The target is a polygalacturonase inhibitor-like protein from Iris pallida. Its site is a short, partly acidic strand flanked by leucine-rich loops.

Target sequence: MLTGTIPSTLFSKLRKGLLADLDLSENRLTGAIPKSFGSVAFSNVNLQDNKLTGDASFLFGKSKPAFQILLARNNLSFDLTNVEYSVKYLETLDLSHNEIYGSINEQITEASLDLSQNGSFDVSYNKLCGKIPRGGKFTPTEPDYFTHNKCLCGKPLPPCK

Starting minibinder, 68 residues: DEIDKMRIRMKGNTLFVYLETEKGDVLVIIWREKDNKRYNVIIYINGKEVKEYSFEDIDVLEVAVFFI

A model of the two together, with the target as the first chain:
């Protein structure tokens, strides 16, 4: 079981634009995810089941190469409203069981997440609000991935008021 | 600036750091001894063991940074 914080220099010697793969899941890591990770080209980030806090918005973006981002069961807290999702690569996103707030960006309907195939999206147990986007390949059918938020609405949850 | 790919994974009690470099592939393996205070490090270059180290009383991720 790892303890302590994630060093900000962990990937500093990786040549810019080349791929990194990180799995430090199921540990006791504390503190923030280093902002320097925003410039790292991750193919996979698995930091779930830790005690991480703060922002993770810098791991996302239309051109990010990650196919999997697993951050579930931490103490992350940031505004998801303006977060954009990879248009080419992202297949699996689990942000469940955090303190994440704001709304889900409609841009996700233009992203690579294909919920009709093997795509996966879970934001349950957070502090999100707003209408759940629906369009393109982003066609959520399972309410369990959206429940236990502040005020999310729209299919697969009850309609917005 | 010599590292072309980096994978860092924890498996059980063992941390694996894989580096692809222009001069060869490096694998750093870091694990905890039975006494719970010591970490051992083995470094392989292109599949051949080249160095061993032992450390006490520091965070394993800081040990990893030292060898990267």
């Amino acid at each position: 079981m790892l303890t302590g914080t994630i060093p900000s220099t962990l990937f500093s010697k990786l040549r810019k634009g080349l791929l990194a793969d990180l799995d430090l899941s199921e540990n006791r890591l504390t503190g923030a995810i280093p902002k320097s990770f925003g410039s790292v080209a991750f193919s996979n980030v698995n930091l779930q089941d830790n005690k991480l806090t703060g922002d993770a918005s810098f791991l996302f973006g239309k051109s990010k190469p990650a196919f999997q981002i697993l951050l579930a069961r931490n103490n992350l807290s940031f505004d998801l409203t303006n977060v954009e999702y990879s248009v080419k690569y992202l297949e699996t996103l689990d942000l469940s069981h955090n303190e994440i707030y704001g709304s889900i960006n409609e841009q996700i309907t233009e992203a690579s997440l294909d919920l009709s195939q093997n795509g996966s999206f879970d934001v349950s147990y957070n502090k999100l609000c707003g209408k759940i986007p629906r369009g393109g390949k982003f066609t959520p059918t399972e309410p369990d991935y959206f429940t236990h938020n502040k005020c999310l609405c729209g299919k697969p949850l009850p309609p917005c008021k | 600036d010599e590292i072309d790919k980096m994978r860092i994974r924890m498996k059980g009690n063992t941390l694996f750091v894989y580096l692809e470099t222009e001069k060869g592939d490096v694998l750093v393996i870091i694990w905890r001894e039975k006494d719970n205070k010591r970490y051992n490090v083995i470094i392989y270059i292109n599949g051949k063991e080249v160095k061993e180290y032992s450390f006490e009383d520091i965070d394993v991720l800081e040990v990893a940074v030292f060898f990267i």

The binder's first strand pairs with the target backbone at Leu19, Asp21 and Asp23, while its helix lies against target Leu2, Pro7 and Leu10. All structures and binding effects described here are computed, and none is measured. Each round makes one or more replacements in the running best, initially the starting binder.

What do D1E, R9N and E22M do, when binder Asp1 has no steady contact, Arg9 meets target Asp21 and Asp23, and Glu22 pairs with target Arg15?

Predicted binding stays about the same, and the replacements are dropped. The salt bridges from positions 9 and 22 vanish, while Glu1 and Asn9 only graze target Lys13 and Asp23, respectively. Those bridges may be worth little, as is common where water competes for the charges.

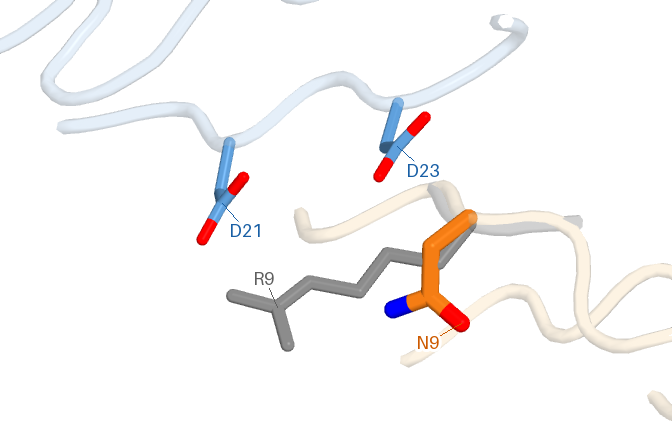
R9N is shown near target Asp21 and Asp23, with the old side chain gray, the new one orange and target residues blue. Dashes in these pictures mark polar contacts in a single prediction; the text follows the consensus of the predictions, so the two can differ.

What about M6H, R32N and L61R, where binder Met6 rests on target Phe11 and Leu14, Arg32 brushes target Met1, and Leu61 sits among target Leu2, Pro7 and Leu24?

Together they are predicted to weaken binding greatly, and the binder cannot be placed reliably. Polar groups at two greasy contacts are a likely cause, though no replacement is isolated.

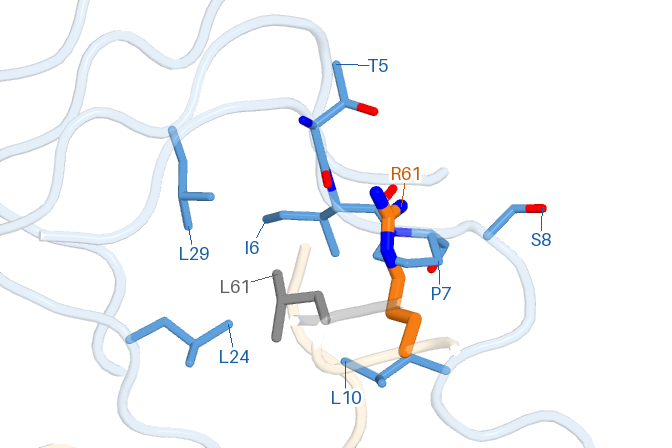
L61R is laid onto the earlier design's pose near target Pro7, Leu10 and Leu24.

How does I8A fare, given that binder Ile8 lies against target Leu10, Phe11 and Leu22?

This replacement alone is predicted to weaken binding sharply, leaving no dependable model of the complex. Alanine's methyl group probably cannot fill the hydrophobic space beside the paired strands.

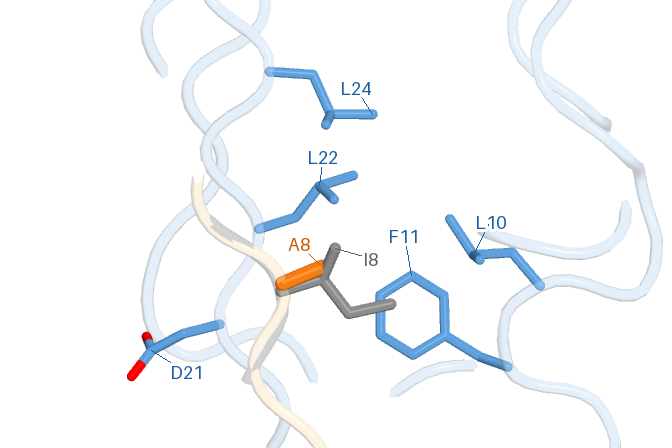
I8A appears beside target Leu10, Phe11 and Leu22.

What comes of V60L, at a binder helix position that touches target Leu2?

Binding is predicted to hold level, so valine stays. Leucine meets the same target residue and finds no new partner, which suggests its extra carbon adds little.

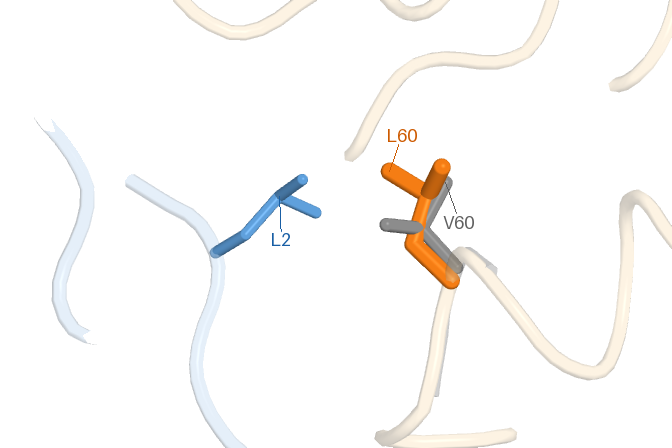
V60L is drawn with target Leu2.

What does E22Q do at the binder loop residue that forms a salt bridge with target Arg15?

It leaves predicted binding essentially unchanged and is not kept. The neutral glutamine only skims the target arginine, supporting the inference that this particular charge pair is dispensable.

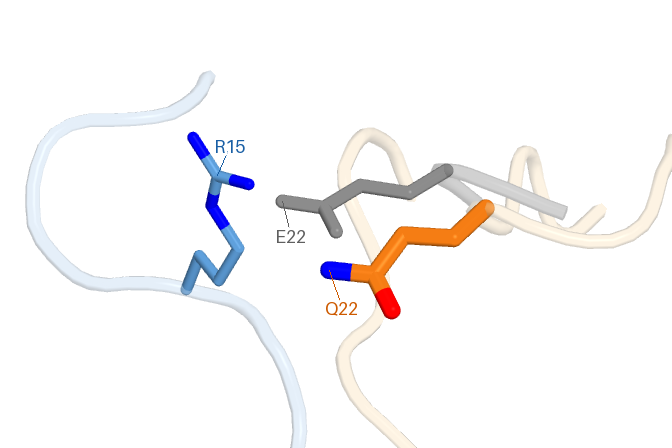
E22Q is shown next to target Arg15.

And E2Q, where binder Glu2 lightly brushes target Lys13 and Arg15?

No appreciable change in binding is predicted, and the starting design remains the running best. Gln2 has no lasting contact, but there was probably little to lose.

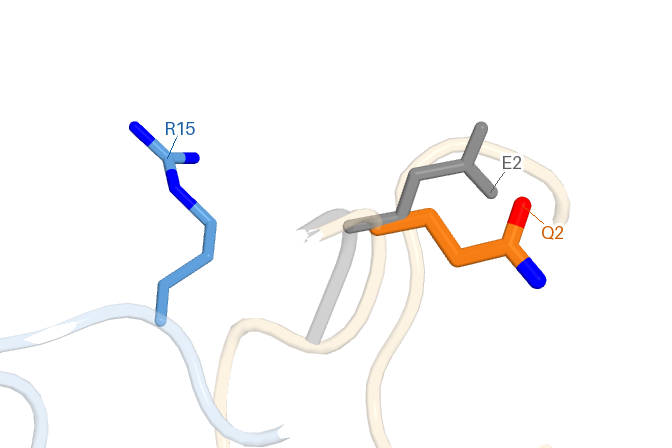
E2Q appears with target Arg15.

How do I8H, R9H and L61Y play out, with binder Ile8 and Leu61 on the target's hydrophobic patches and Arg9 beside target Asp21 and Asp23?

The combination is predicted to weaken binding severely, with no trustworthy arrangement of the chains. Polar rings may fit poorly where aliphatic side chains sat, but their separate effects are unknown.

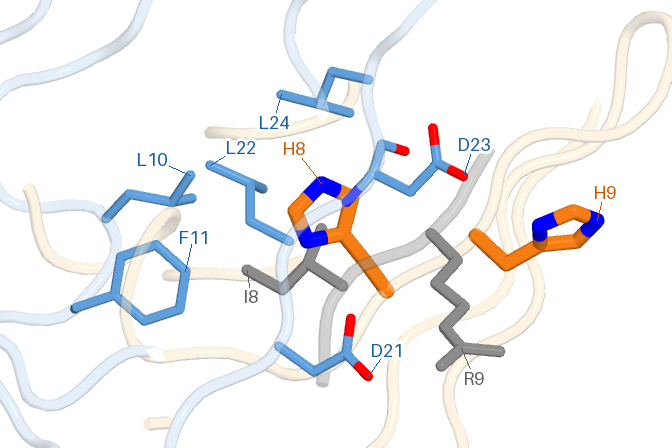
I8H and R9H are laid onto the earlier design's pose near target Phe11, Asp21, Leu22 and Asp23.

What follows from D1Q, D59W and I68Y, when binder Asp1 lacks a steady partner, Asp59 grazes target Thr3 and Gly4, and Ile68 leans on target Lys13 and hydrogen-bonds to it through the binder backbone?

These are predicted to weaken binding. The binder's placement becomes uncertain, so contacts cannot explain the loss, although the large aromatic rings may be hard to accommodate.

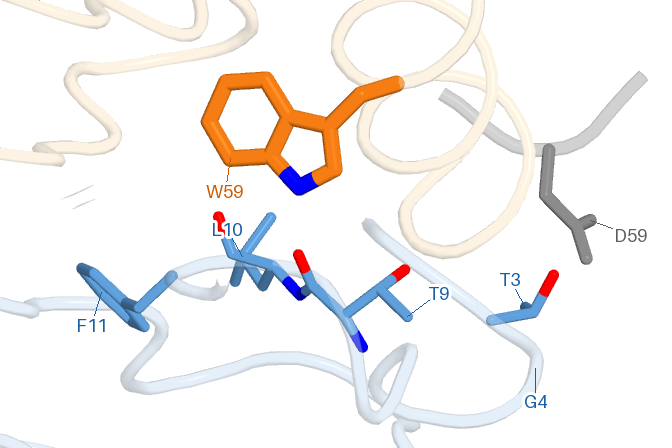
D59W is laid onto the earlier design's pose, with target Thr3 and Gly4 among the residues drawn.

What happens with K5Y, where binder Lys5, on the first strand, scarcely reaches target Leu14 and Leu19?

It is predicted to strengthen binding and is carried forward in the new running best. Tyr5 lies across target Leu19, Ala20 and Asp21 and hydrogen-bonds to that aspartate. Tyrosine probably suits this mixed surface because its ring covers nonpolar atoms while its hydroxyl can engage the acid.

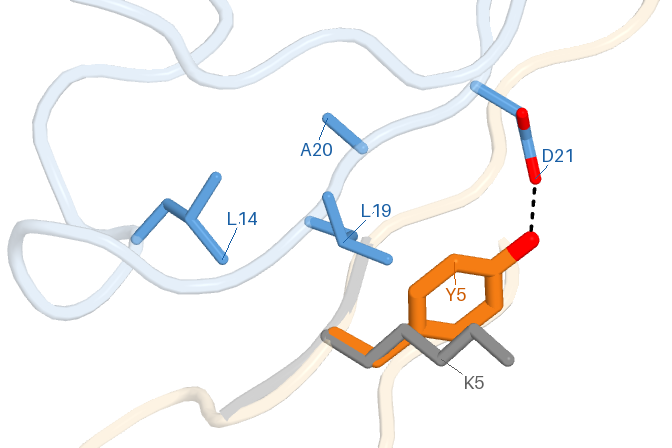
K5Y is shown with target Leu14, Leu19, Ala20 and Asp21.

What is the effect of L61G, at the binder helix residue nestled among target Leu2, Pro7 and Leu24?

Predicted binding weakens drastically, and no reliable complex emerges. Glycine removes the side chain and tends to destabilize helices, so both packing and fold may suffer.

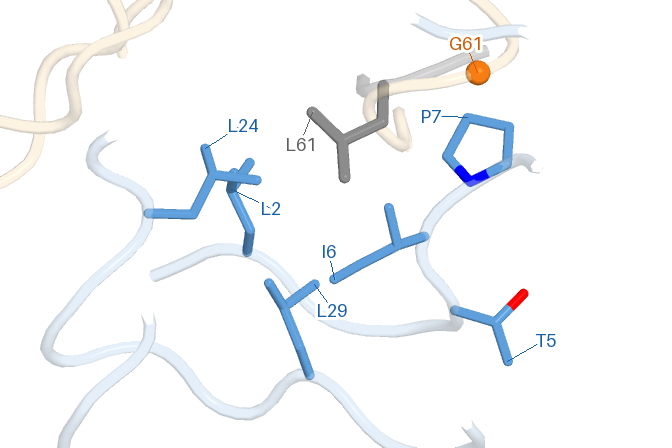
L61G is drawn near target Leu2, Pro7 and Leu24.

How does I8V compare, at the binder position facing target Leu10, Phe11 and Leu22?

It is predicted to weaken binding. Val8 keeps those partners and the backbone hydrogen bonds to target Asp21 and Asp23, but binder Met6 loses touch with target Leu14. Being a carbon smaller, valine probably fills the space less snugly, consistent with the larger loss for alanine.

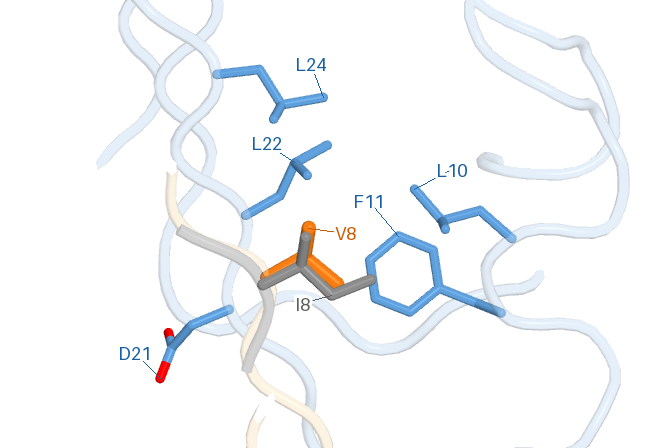
I8V appears among target Leu10, Phe11 and Leu22.

What of E2W, D4Q and E62Y, when binder Glu2 and Asp4 both form salt bridges with target Arg15 in the running best, Asp4 also touches target Leu18, and Glu62 meets target Pro7?

The set is predicted to weaken binding greatly. Both bridges disappear: Trp2 merely grazes target Arg15, and Gln4 retains only target Leu18. Tyr62 keeps target Pro7 and adds a hydrogen bond to target Thr5, and binder Leu61 reaches target Leu29, but the lost charge pairing plausibly outweighs these gains.

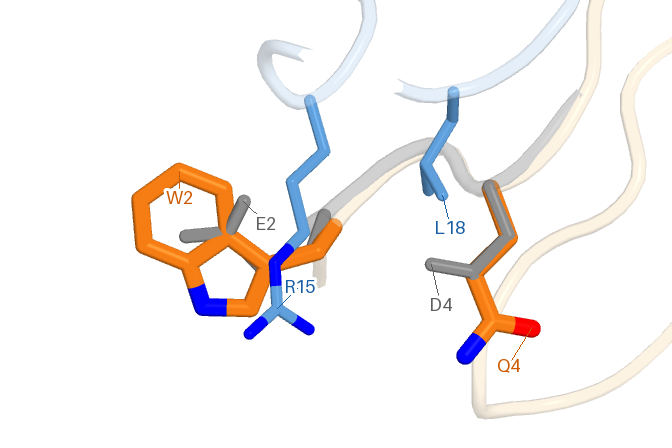
D4Q and E2W are shown with target Arg15 and Leu18.

Where do E2M, E22A and I68Y lead, given that binder Glu2 and Glu22 pair with target Arg15 and Ile68 holds target Lys13?

They are predicted to weaken binding by a wide margin. Met2 rests against target Arg15, while Ala22 and Tyr68 have no steady partners. The binder shifts, so that its Phe67 takes over target Leu2 from Val60 and Leu61, and its Met6 leaves target Leu14. Loosening two attachment points at once may let it slide.

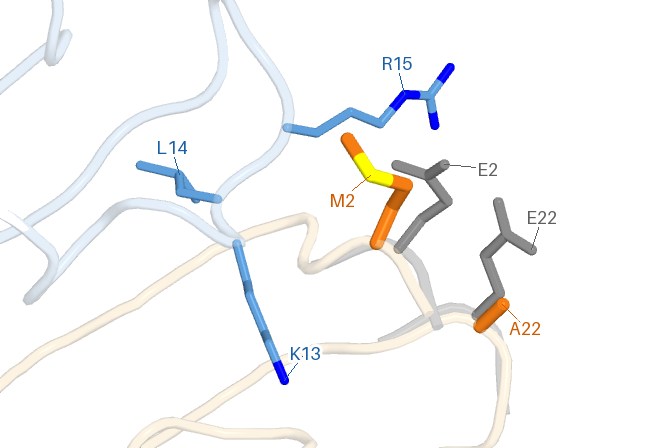
E2M and E22A appear near target Lys13, Leu14 and Arg15.

What results from R7Q, I8G and L61F, where binder Arg7 forms a salt bridge with target Asp21, and Ile8 and Leu61 occupy the target's leucine-rich patches?

Binding is predicted to weaken steeply, and the bound arrangement is unresolved. Glycine at position 8 could be enough, judging by alanine and valine, so this round says little about Gln7 or Phe61.

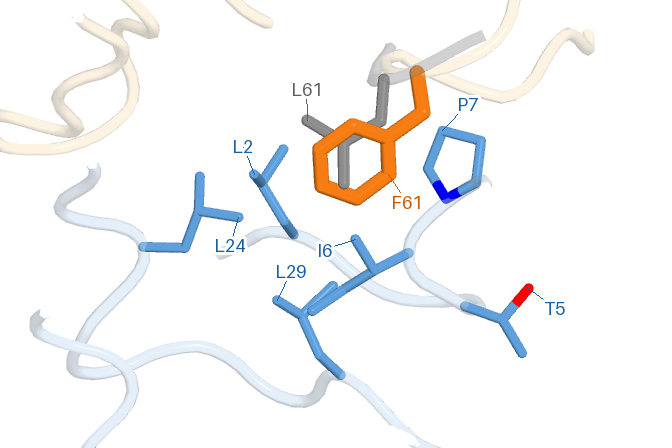
L61F is drawn beside target Leu2, Pro7 and Leu24.

How about D4Y, M6Q and I8V, with binder Asp4 at target Arg15 and Leu18, Met6 at target Phe11 and Leu14, and Ile8 at target Leu10, Phe11 and Leu22?

This round is predicted to weaken binding. Tyr4 keeps target Leu18 without the salt bridge, and Val8 keeps its neighbors. Gln6 still meets target Phe11 and hydrogen-bonds to the backbone of target Leu10, but loses target Leu14 and the backbone pairing with target Leu19. Since I8V alone is also unfavorable, the cost of the others is unclear.

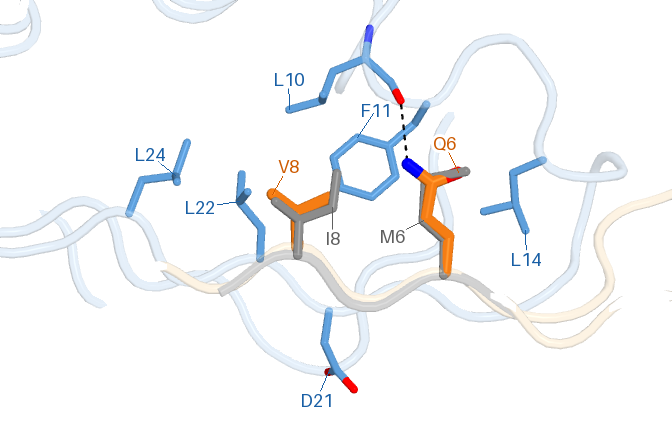
I8V and M6Q are shown near target Leu10, Phe11, Leu14 and Leu22.

What do R9Y, K51D and I68M bring, when binder Arg9 rests against target Asp23, Lys51 has no steady contact, and Ile68 holds target Lys13?

They are predicted to strengthen binding, and all three join the running best. Tyr9 only brushes target Asp23, Asp51 finds no partner, and Met68 trades target Lys13 for Leu10. Flexible methionine may extend the hydrophobic interface, but no single replacement can take the credit.

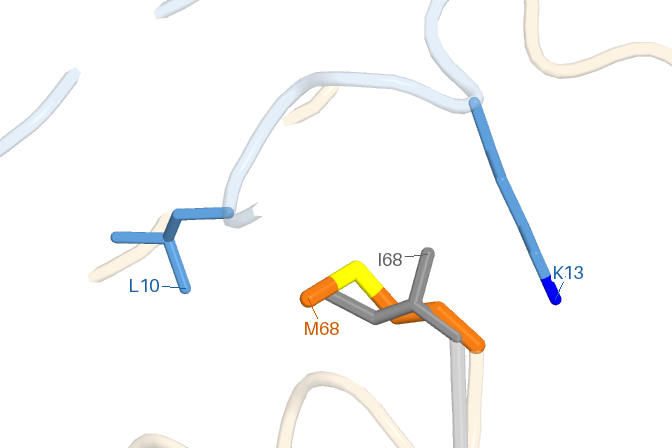
I68M appears with target Leu10 and Lys13.

Which design comes out best overall?

The one carrying K5Y, R9Y, K51D and I68M, which is predicted to bind far more strongly than the starting binder, with a confidently modelled interface.

Final sequence: DEIDYMRIYMKGNTLFVYLETEKGDVLVIIWREKDNKRYNVIIYINGKEVDEYSFEDIDVLEVAVFFM

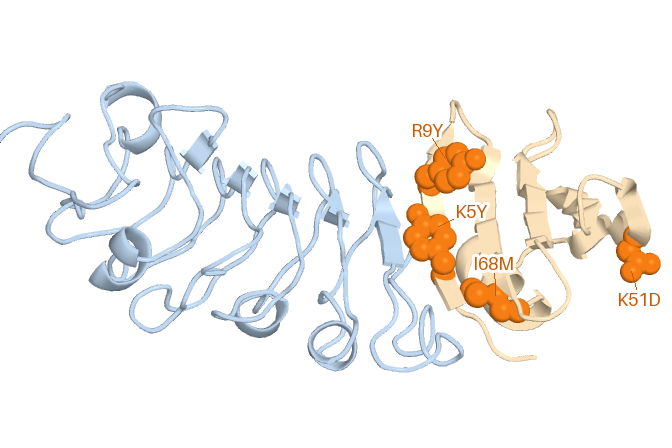
The whole final complex has the target pale blue, the binder pale orange and the side chains that differ from the start as orange spheres.

What does this target want from a binder?

The predictions favor a strand that pairs with the target backbone from Leu19 to Asp23, supported by hydrophobic side chains. The clearest preferences are for binder Ile8 against target Leu10, Phe11 and Leu22, binder Leu61 against target Leu2, Pro7 and Leu24, and binder Tyr5 across the target strand with a hydrogen bond to its Asp21. Binder Ile3, Met6, Met10, Val60, Val65 and Met68 complete the modelled nonpolar surface.

Less directly, combined replacements favor keeping acids at binder positions 2 and 4 near target Arg15, although Glu2 alone can be neutralized in the starting design, and the charges at positions 9 and 22 seem optional. The predictions argue against shrinking binder positions 8 or 61 and, more tentatively, against polar residues at 6, 8 and 61, tyrosine at 68, or removing several acids around target Arg15 at once.